Substitutions in an antibody Fv directed at an HTH domain-containing protein

The target was an HTH domain-containing protein from Eubacteriales, with the sequence: MIITEILKHGRENATRADELAAKLETTPRGLRSQIMRARDAGEIILYAPGGYGGYFLPSDDPEIAQKEMSAFYHVQAARCKHGLKAIAPVARKLGIPLGQLDFESEETL

The starting Fv had the sequence: VH: QITLKESGPTLVKPTQTLTLTCTVSGFSLASSWIIWIRQPPGKALEWLGVIWPDGSTNYNAAFMSRLTITKDNSKNQVVLTMNNMDPVDTATYYCARTDRRFLFFAYWGQGTLVTVSS VL: DIQMTQSPSSLSASVGDRVTITCKASQDVVNPLAWYQQKPGKAPKLLIYDAFLRETGVPDRFSGSGYGTDFTFTISSLQPEDIATYFCQQNYEEPATFGQGTKLEIK

All structures and binding outcomes described here were computed predictions, with no experimental measurement behind them.

Trial 1. The starting Fv, the first template, received H:Phe102Gln in CDR-H3 (H: and L: mark the heavy and light chains, target residues have no prefix, and each chain is numbered sequentially). The phenylalanine had rested against Arg11 and Lys67. The variant's predicted binding paralleled that of the template, which was retained. Glutamine made no persistent contact, suggesting that the ring had contributed little net benefit.

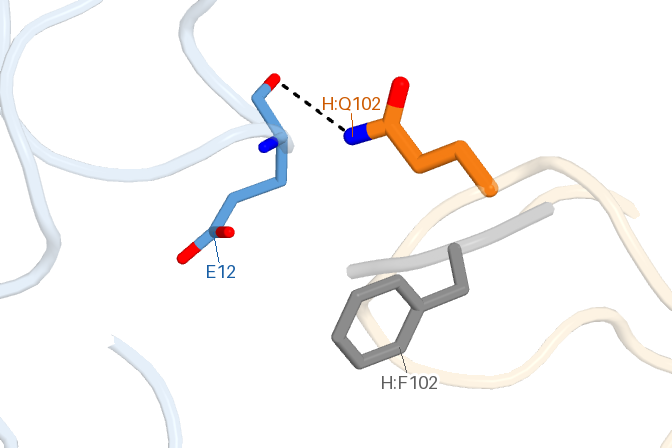
H:Phe102Gln near Glu12, with the old binder laid onto the new pose, the old side chain in gray, the new one in orange and the target in blue. In every panel, a dashed line is a polar contact in that particular model; the text goes by what most predictions agree on, which may be fewer bonds.

Trial 2. L:Tyr92Lys replaced a CDR-L3 tyrosine that lay against Pro49 and Gly50 and shared a main-chain hydrogen bond with Gly51. The substitution was expected to lower affinity and was not kept. The variant could not be placed reliably on the target, but a flexible, charged side chain was plausibly a poor replacement for a flat ring over this proline and glycine loop.

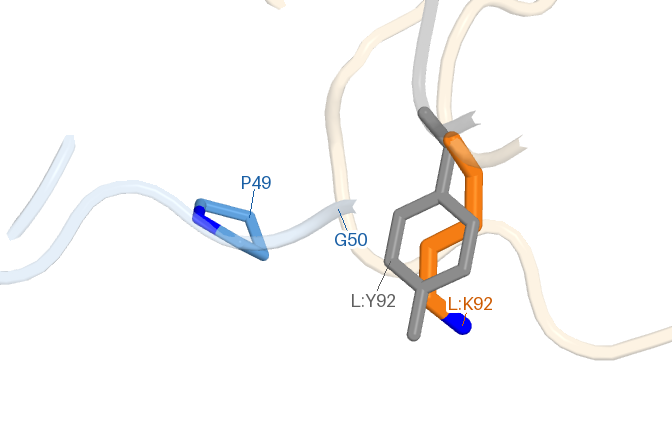
L:Tyr92Lys beside Pro49 and Gly50.

Trial 3. L:Thr56Ser removed a methyl group from a CDR-L2 residue that only grazed Lys67. The predicted effect was that binding became neither stronger nor weaker, and the template stood. Serine had no lasting contact with the target, as suited a peripheral position.

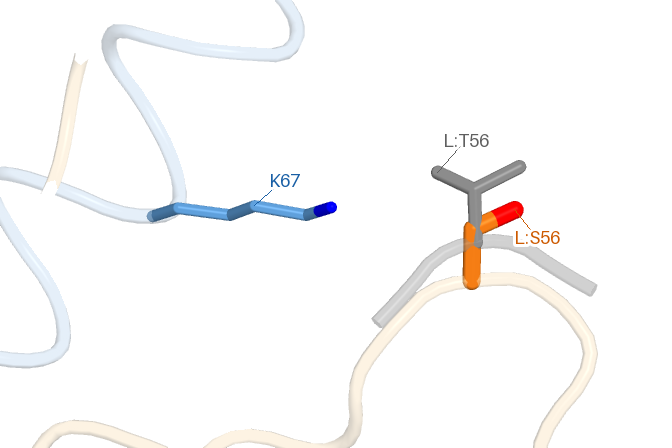
L:Thr56Ser near Lys67.

Trial 4. L:Pro32Val changed a CDR-L1 residue in contact with Pro49. In predicted binding the variant outperformed the template, and it took its place. Valine met the same Pro49, so no new partner explained the gain. Its branched side chain may have fitted the target's proline better, or the CDR may have benefited from a less constrained backbone.

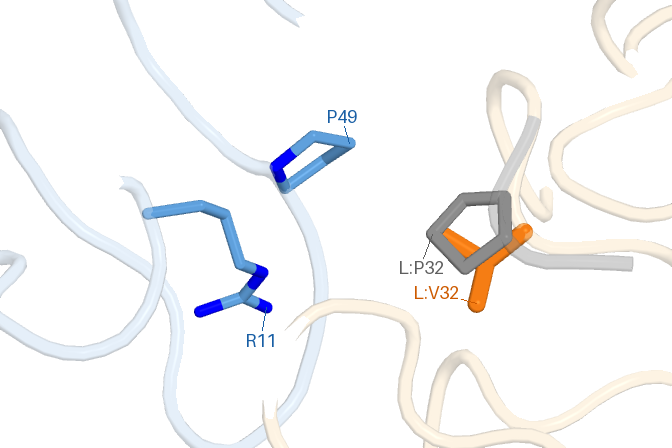
L:Pro32Val with Arg11 and Pro49.

Trial 5. H:Phe102Gln was tried on the template carrying L:Val32, in which the phenylalanine had no regular target partner. It was expected to leave affinity intact and was not adopted. Glutamine brushed Glu12 and Tyr52, and the neighboring H:Arg101 gained contact with Arg11, but these adjustments were apparently too small to matter.

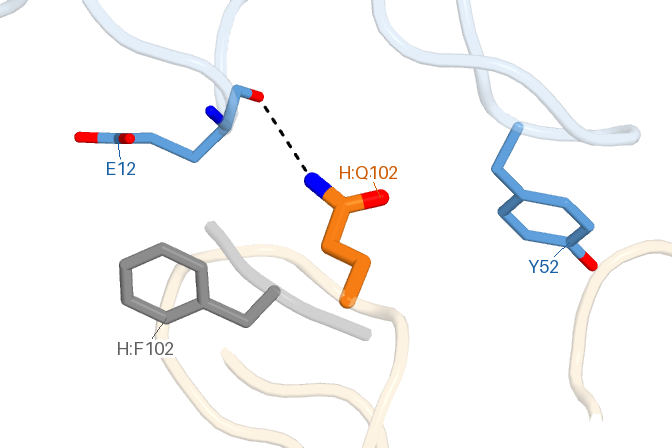
H:Phe102Gln with Glu12 and Tyr52, the old binder superimposed on the new pose.

Trial 6. H:Arg101Val replaced a CDR-H3 arginine that lay along Glu12 and Ile64 and hydrogen-bonded to Arg11 through its backbone. The predicted effect was much weaker binding, and the substitution was discarded. No dependable model of the complex emerged. Valine presumably lacked both the reach to span these residues and a positive charge to complement Glu12.

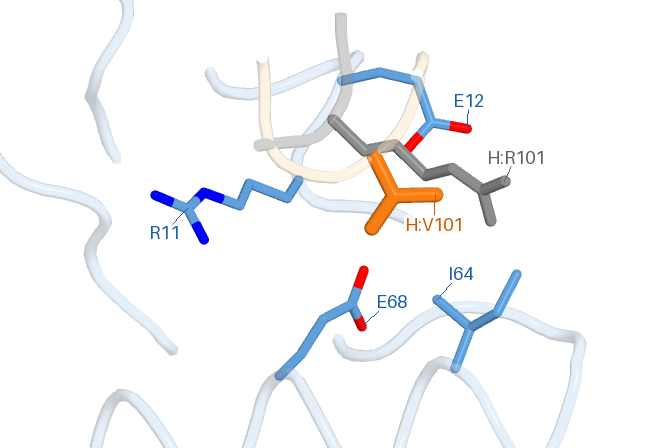
H:Arg101Val among Arg11, Glu12, Ile64 and Glu68.

Trial 7. L:Leu53Trp enlarged a CDR-L2 residue that lightly touched Lys67 and Ala71 on a helical part of the target. The variant's computed binding fell far below that of the template, so leucine stayed. Its position on the target was uncertain, although the indole may simply have been too large for the space between the CDR and the helix.

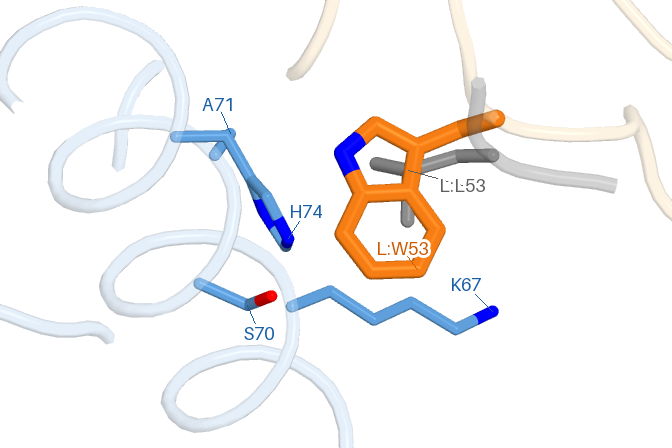
L:Leu53Trp with Lys67, Ser70, Ala71 and His74.

Trial 8. H:Leu103Lys altered a CDR-H3 residue that, in this template, made only glancing contact with Arg11. The substitution was expected to raise affinity and was carried forward. Lysine formed a hydrogen bond to the backbone of Gly51, while H:Arg101 gained packing against Arg11. The benefit may have come from a long side chain whose amine could reach a target carbonyl, an interaction unavailable to leucine.

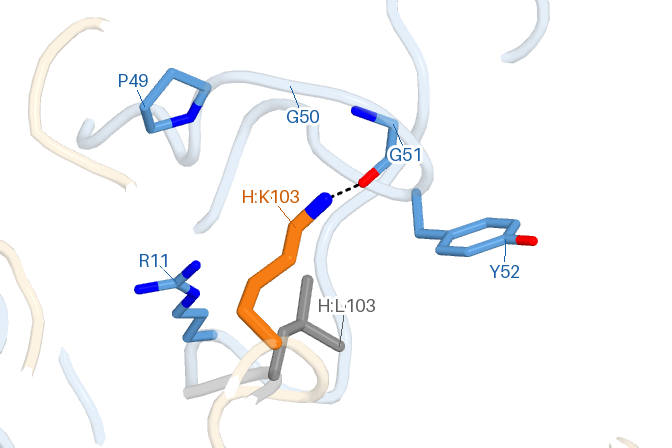
H:Leu103Lys with Arg11 and the loop from Pro49 to Tyr52.

Trial 9. H:Thr98Leu replaced a CDR-H3 threonine that had no consistent contact with the target. The expected effect was stronger binding, and the variant became the template. Leucine settled against Tyr52, as did H:Trp33, H:Lys103 and L:Asn91. The hydrogen bond from H:Lys103 to Gly51 and the packing of H:Arg101 against Arg11 both disappeared, so fuller enclosure of the target's tyrosine appeared to outweigh those losses.

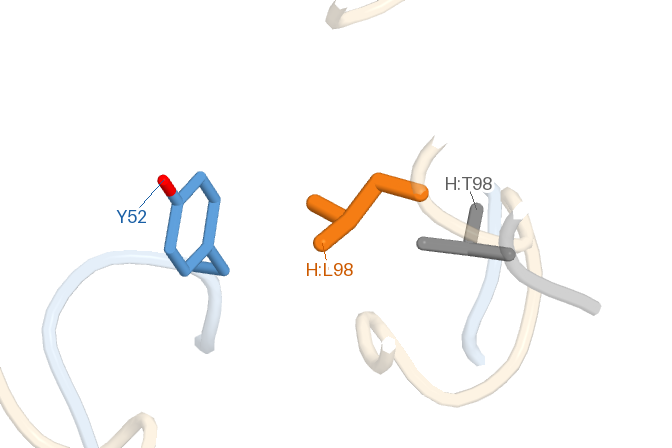
H:Thr98Leu beside Tyr52.

Trial 10. L:Tyr92Thr shortened the residue that covered Pro49 and Gly50 and hydrogen-bonded to Gly51. The variant underperformed the template in predicted binding and was set aside. Threonine preserved the main-chain bond but lost the contacts with Pro49 and Gly50, while L:Tyr67 gained one with His82. Together with the lysine variant, this suggested that the broad ring mattered in addition to the backbone bond.

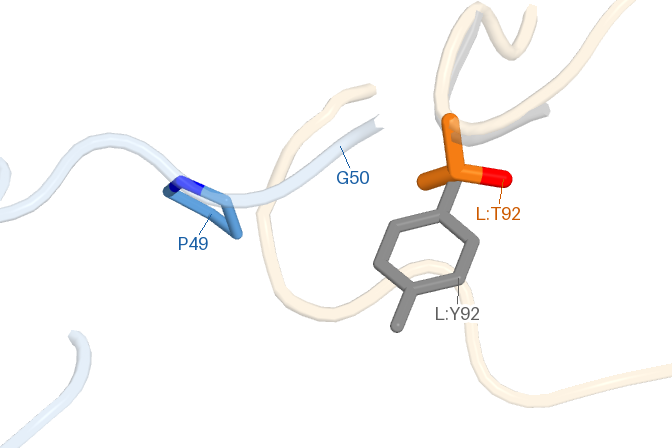
L:Tyr92Thr beside Pro49 and Gly50.

Trial 11. H:Phe102Gln was applied to the template now containing H:Leu98 and H:Lys103, where the phenylalanine engaged Arg11 only through a backbone hydrogen bond. Here it was expected to raise affinity, and it was kept. Glutamine made the same bond, so the contacts did not explain the gain. Given its two earlier neutral results, the polar side chain perhaps became preferable only after the surrounding loop had changed.

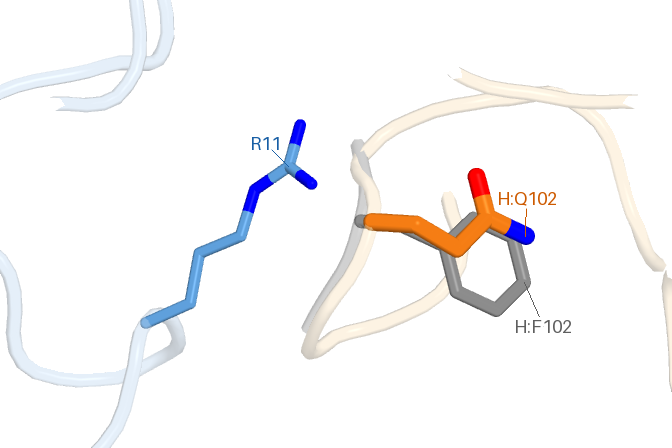
H:Phe102Gln beside Arg11.

Trial 12. L:Leu53Asp placed a carboxylate where leucine now rested against Lys67. The computed effect was far weaker binding, and the template was unchanged. Aspartate found no stable partner, despite the lysine's positive charge. L:Phe52 also lost contact with Ser70, and L:Tyr67 lost both its contact with Val75 and its hydrogen bond to Arg79. With tryptophan also disfavored, a medium-sized nonpolar residue seemed necessary to seat the light chain along the helix.

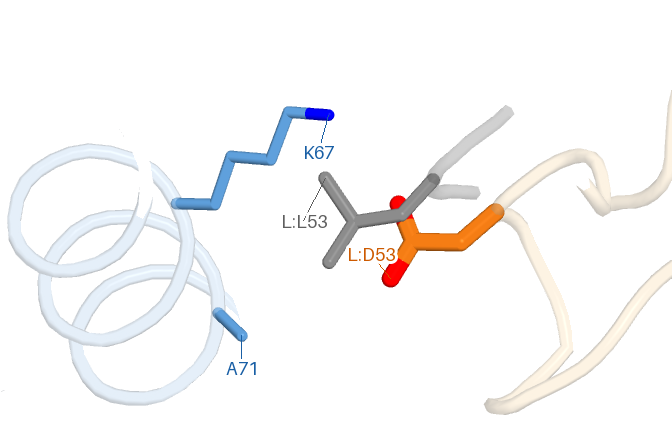
L:Leu53Asp with Lys67 and Ala71.

Trial 13. L:Asn31Phe introduced a ring at a CDR-L1 position that touched Val75. In modelled binding the variant greatly underperformed the template, and it was rejected. Phenylalanine reached both Val75 and Pro49, so the contacts alone did not account for the loss. Its bulk may have crowded the junction between the target's loop and helix.

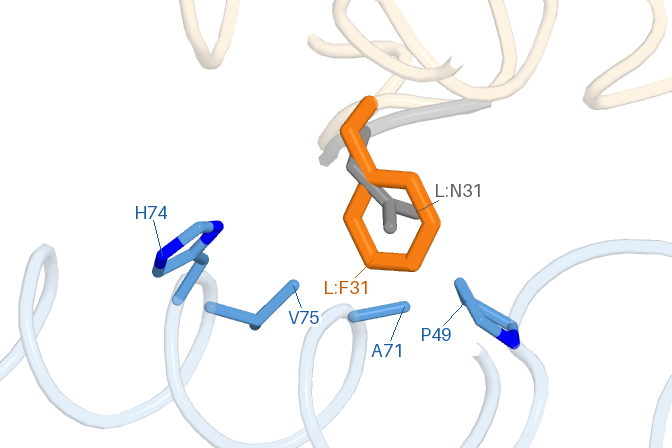
L:Asn31Phe among Pro49, Ala71, His74 and Val75.

Trial 14. H:Arg101Asp reversed the charge of the arginine, which in this template formed a salt bridge with Glu12, lay against Glu12 and Ile64, and made a backbone hydrogen bond to Arg11. The substitution was expected to lower affinity sharply and was dropped. Of these interactions aspartate kept only the backbone bond, and its negative charge sat close to Glu12. Repulsion probably compounded the loss of packing.

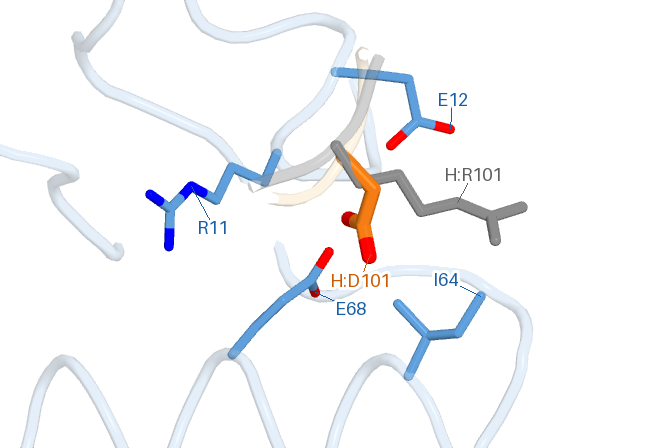
H:Arg101Asp among Arg11, Glu12, Ile64 and Glu68.

Trial 15. L:Ala51Ser added a hydroxyl to a CDR-L2 residue with no sustained target contact. Binding was predicted to be neither stronger nor weaker, and alanine was retained. Serine did not engage the target either, which probably explained why this small change was tolerated.

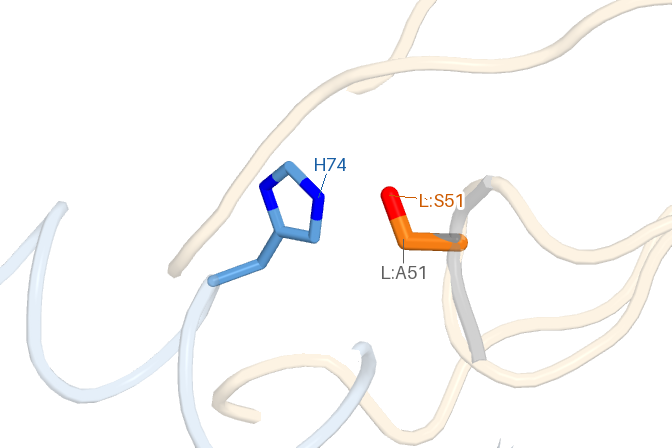
L:Ala51Ser near His74.

Trial 16. H:Arg101Glu put a longer acid in place of the arginine that contacted Arg11, Glu12 and Ile64. The variant's predicted binding fell short of the template's, though less severely than with aspartate, and arginine remained. Glutamate kept the backbone bond and the Ile64 contact, added a hydrogen bond to the backbone of Arg11, and lay against Arg11 and Glu68. Its length seemed to recover some packing, at the cost of placing negative charge near both Glu12 and Glu68.

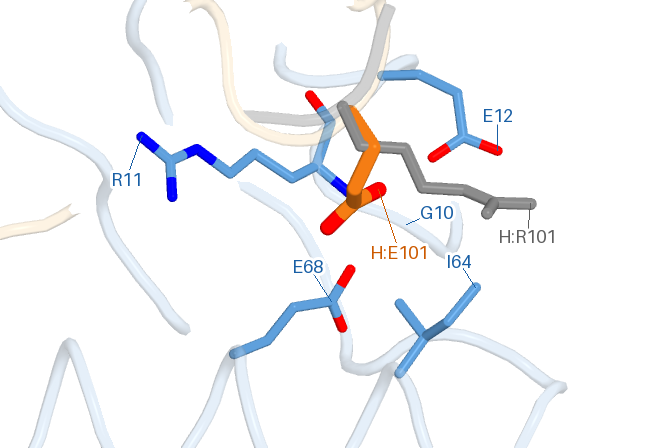
H:Arg101Glu with Gly10, Arg11, Glu12, Ile64 and Glu68.

Trial 17. L:Glu94Ile replaced a CDR-L3 glutamate that both leaned on Tyr52 and hydrogen-bonded to it. The substitution was expected to lower affinity and was not taken up. Isoleucine only skimmed the tyrosine and had no side-chain acceptor for its hydroxyl, suggesting that this side of Tyr52 called for a polar partner.

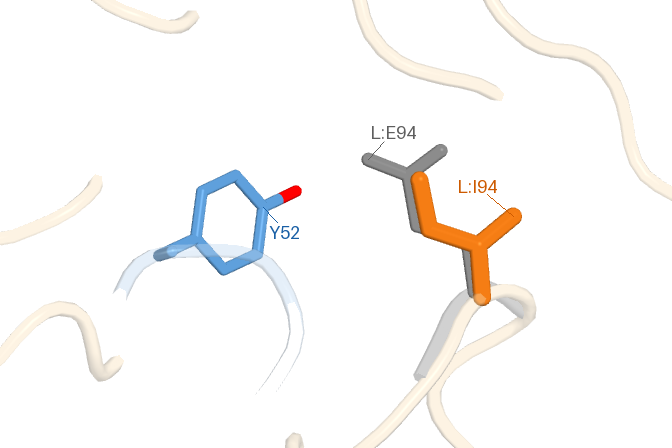
L:Glu94Ile beside Tyr52.

The best design overall was the template established in trial 11, which combined L:Pro32Val, H:Leu103Lys, H:Thr98Leu and H:Phe102Gln. It was predicted to bind far better than the starting Fv, and its interface was modelled with confidence. Its sequence was: VH: QITLKESGPTLVKPTQTLTLTCTVSGFSLASSWIIWIRQPPGKALEWLGVIWPDGSTNYNAAFMSRLTITKDNSKNQVVLTMNNMDPVDTATYYCARLDRRQKFFAYWGQGTLVTVSS VL: DIQMTQSPSSLSASVGDRVTITCKASQDVVNVLAWYQQKPGKAPKLLIYDAFLRETGVPDRFSGSGYGTDFTFTISSLQPEDIATYFCQQNYEEPATFGQGTKLEIK

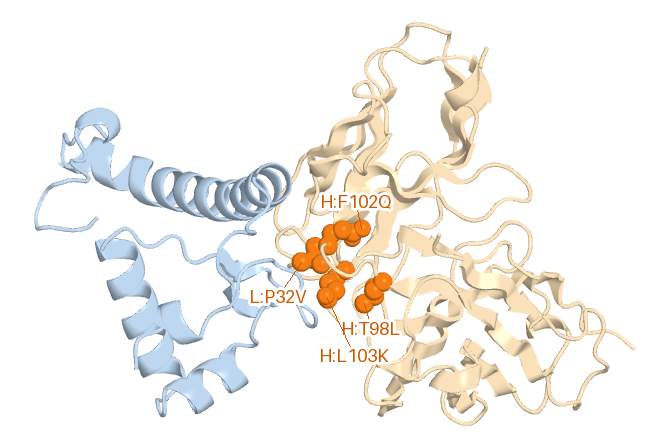
The final complex, with the target in pale blue, the binder in pale orange and the side chains that differ from the start as orange spheres.

Taken together, the predictions favored a binder that enclosed the target loop from Pro49 to Tyr52. Tyr52 was surrounded by H:Trp33, H:Trp52, H:Leu98, H:Lys103, L:Asn91 and L:Glu94, with a nonpolar residue preferred at H:98, a long basic one at H:103 and a hydrogen-bond acceptor at L:94. Pro49 was best served by valine at L:32 and an aromatic ring at L:92. At Arg11 and Glu12, the predictions favored the length and positive charge of H:Arg101, with glutamine at H:102 helping only in the altered CDR-H3. Salt bridges from H:Arg100 to Glu12 and from L:Asp50 to Arg11 completed this patch, although neither residue was varied.

Along the helical surface, where the untested L:Phe52 and framework L:Tyr67 supplied aromatic contacts, the predictions favored leucine at L:53 and the compact asparagine at L:31. They weighed most heavily against a bulky ring at either position, aspartate at L:53, and valine or aspartate at H:101. Glutamate at H:101 and the loss of the L:92 ring or the L:94 carboxylate were also best avoided.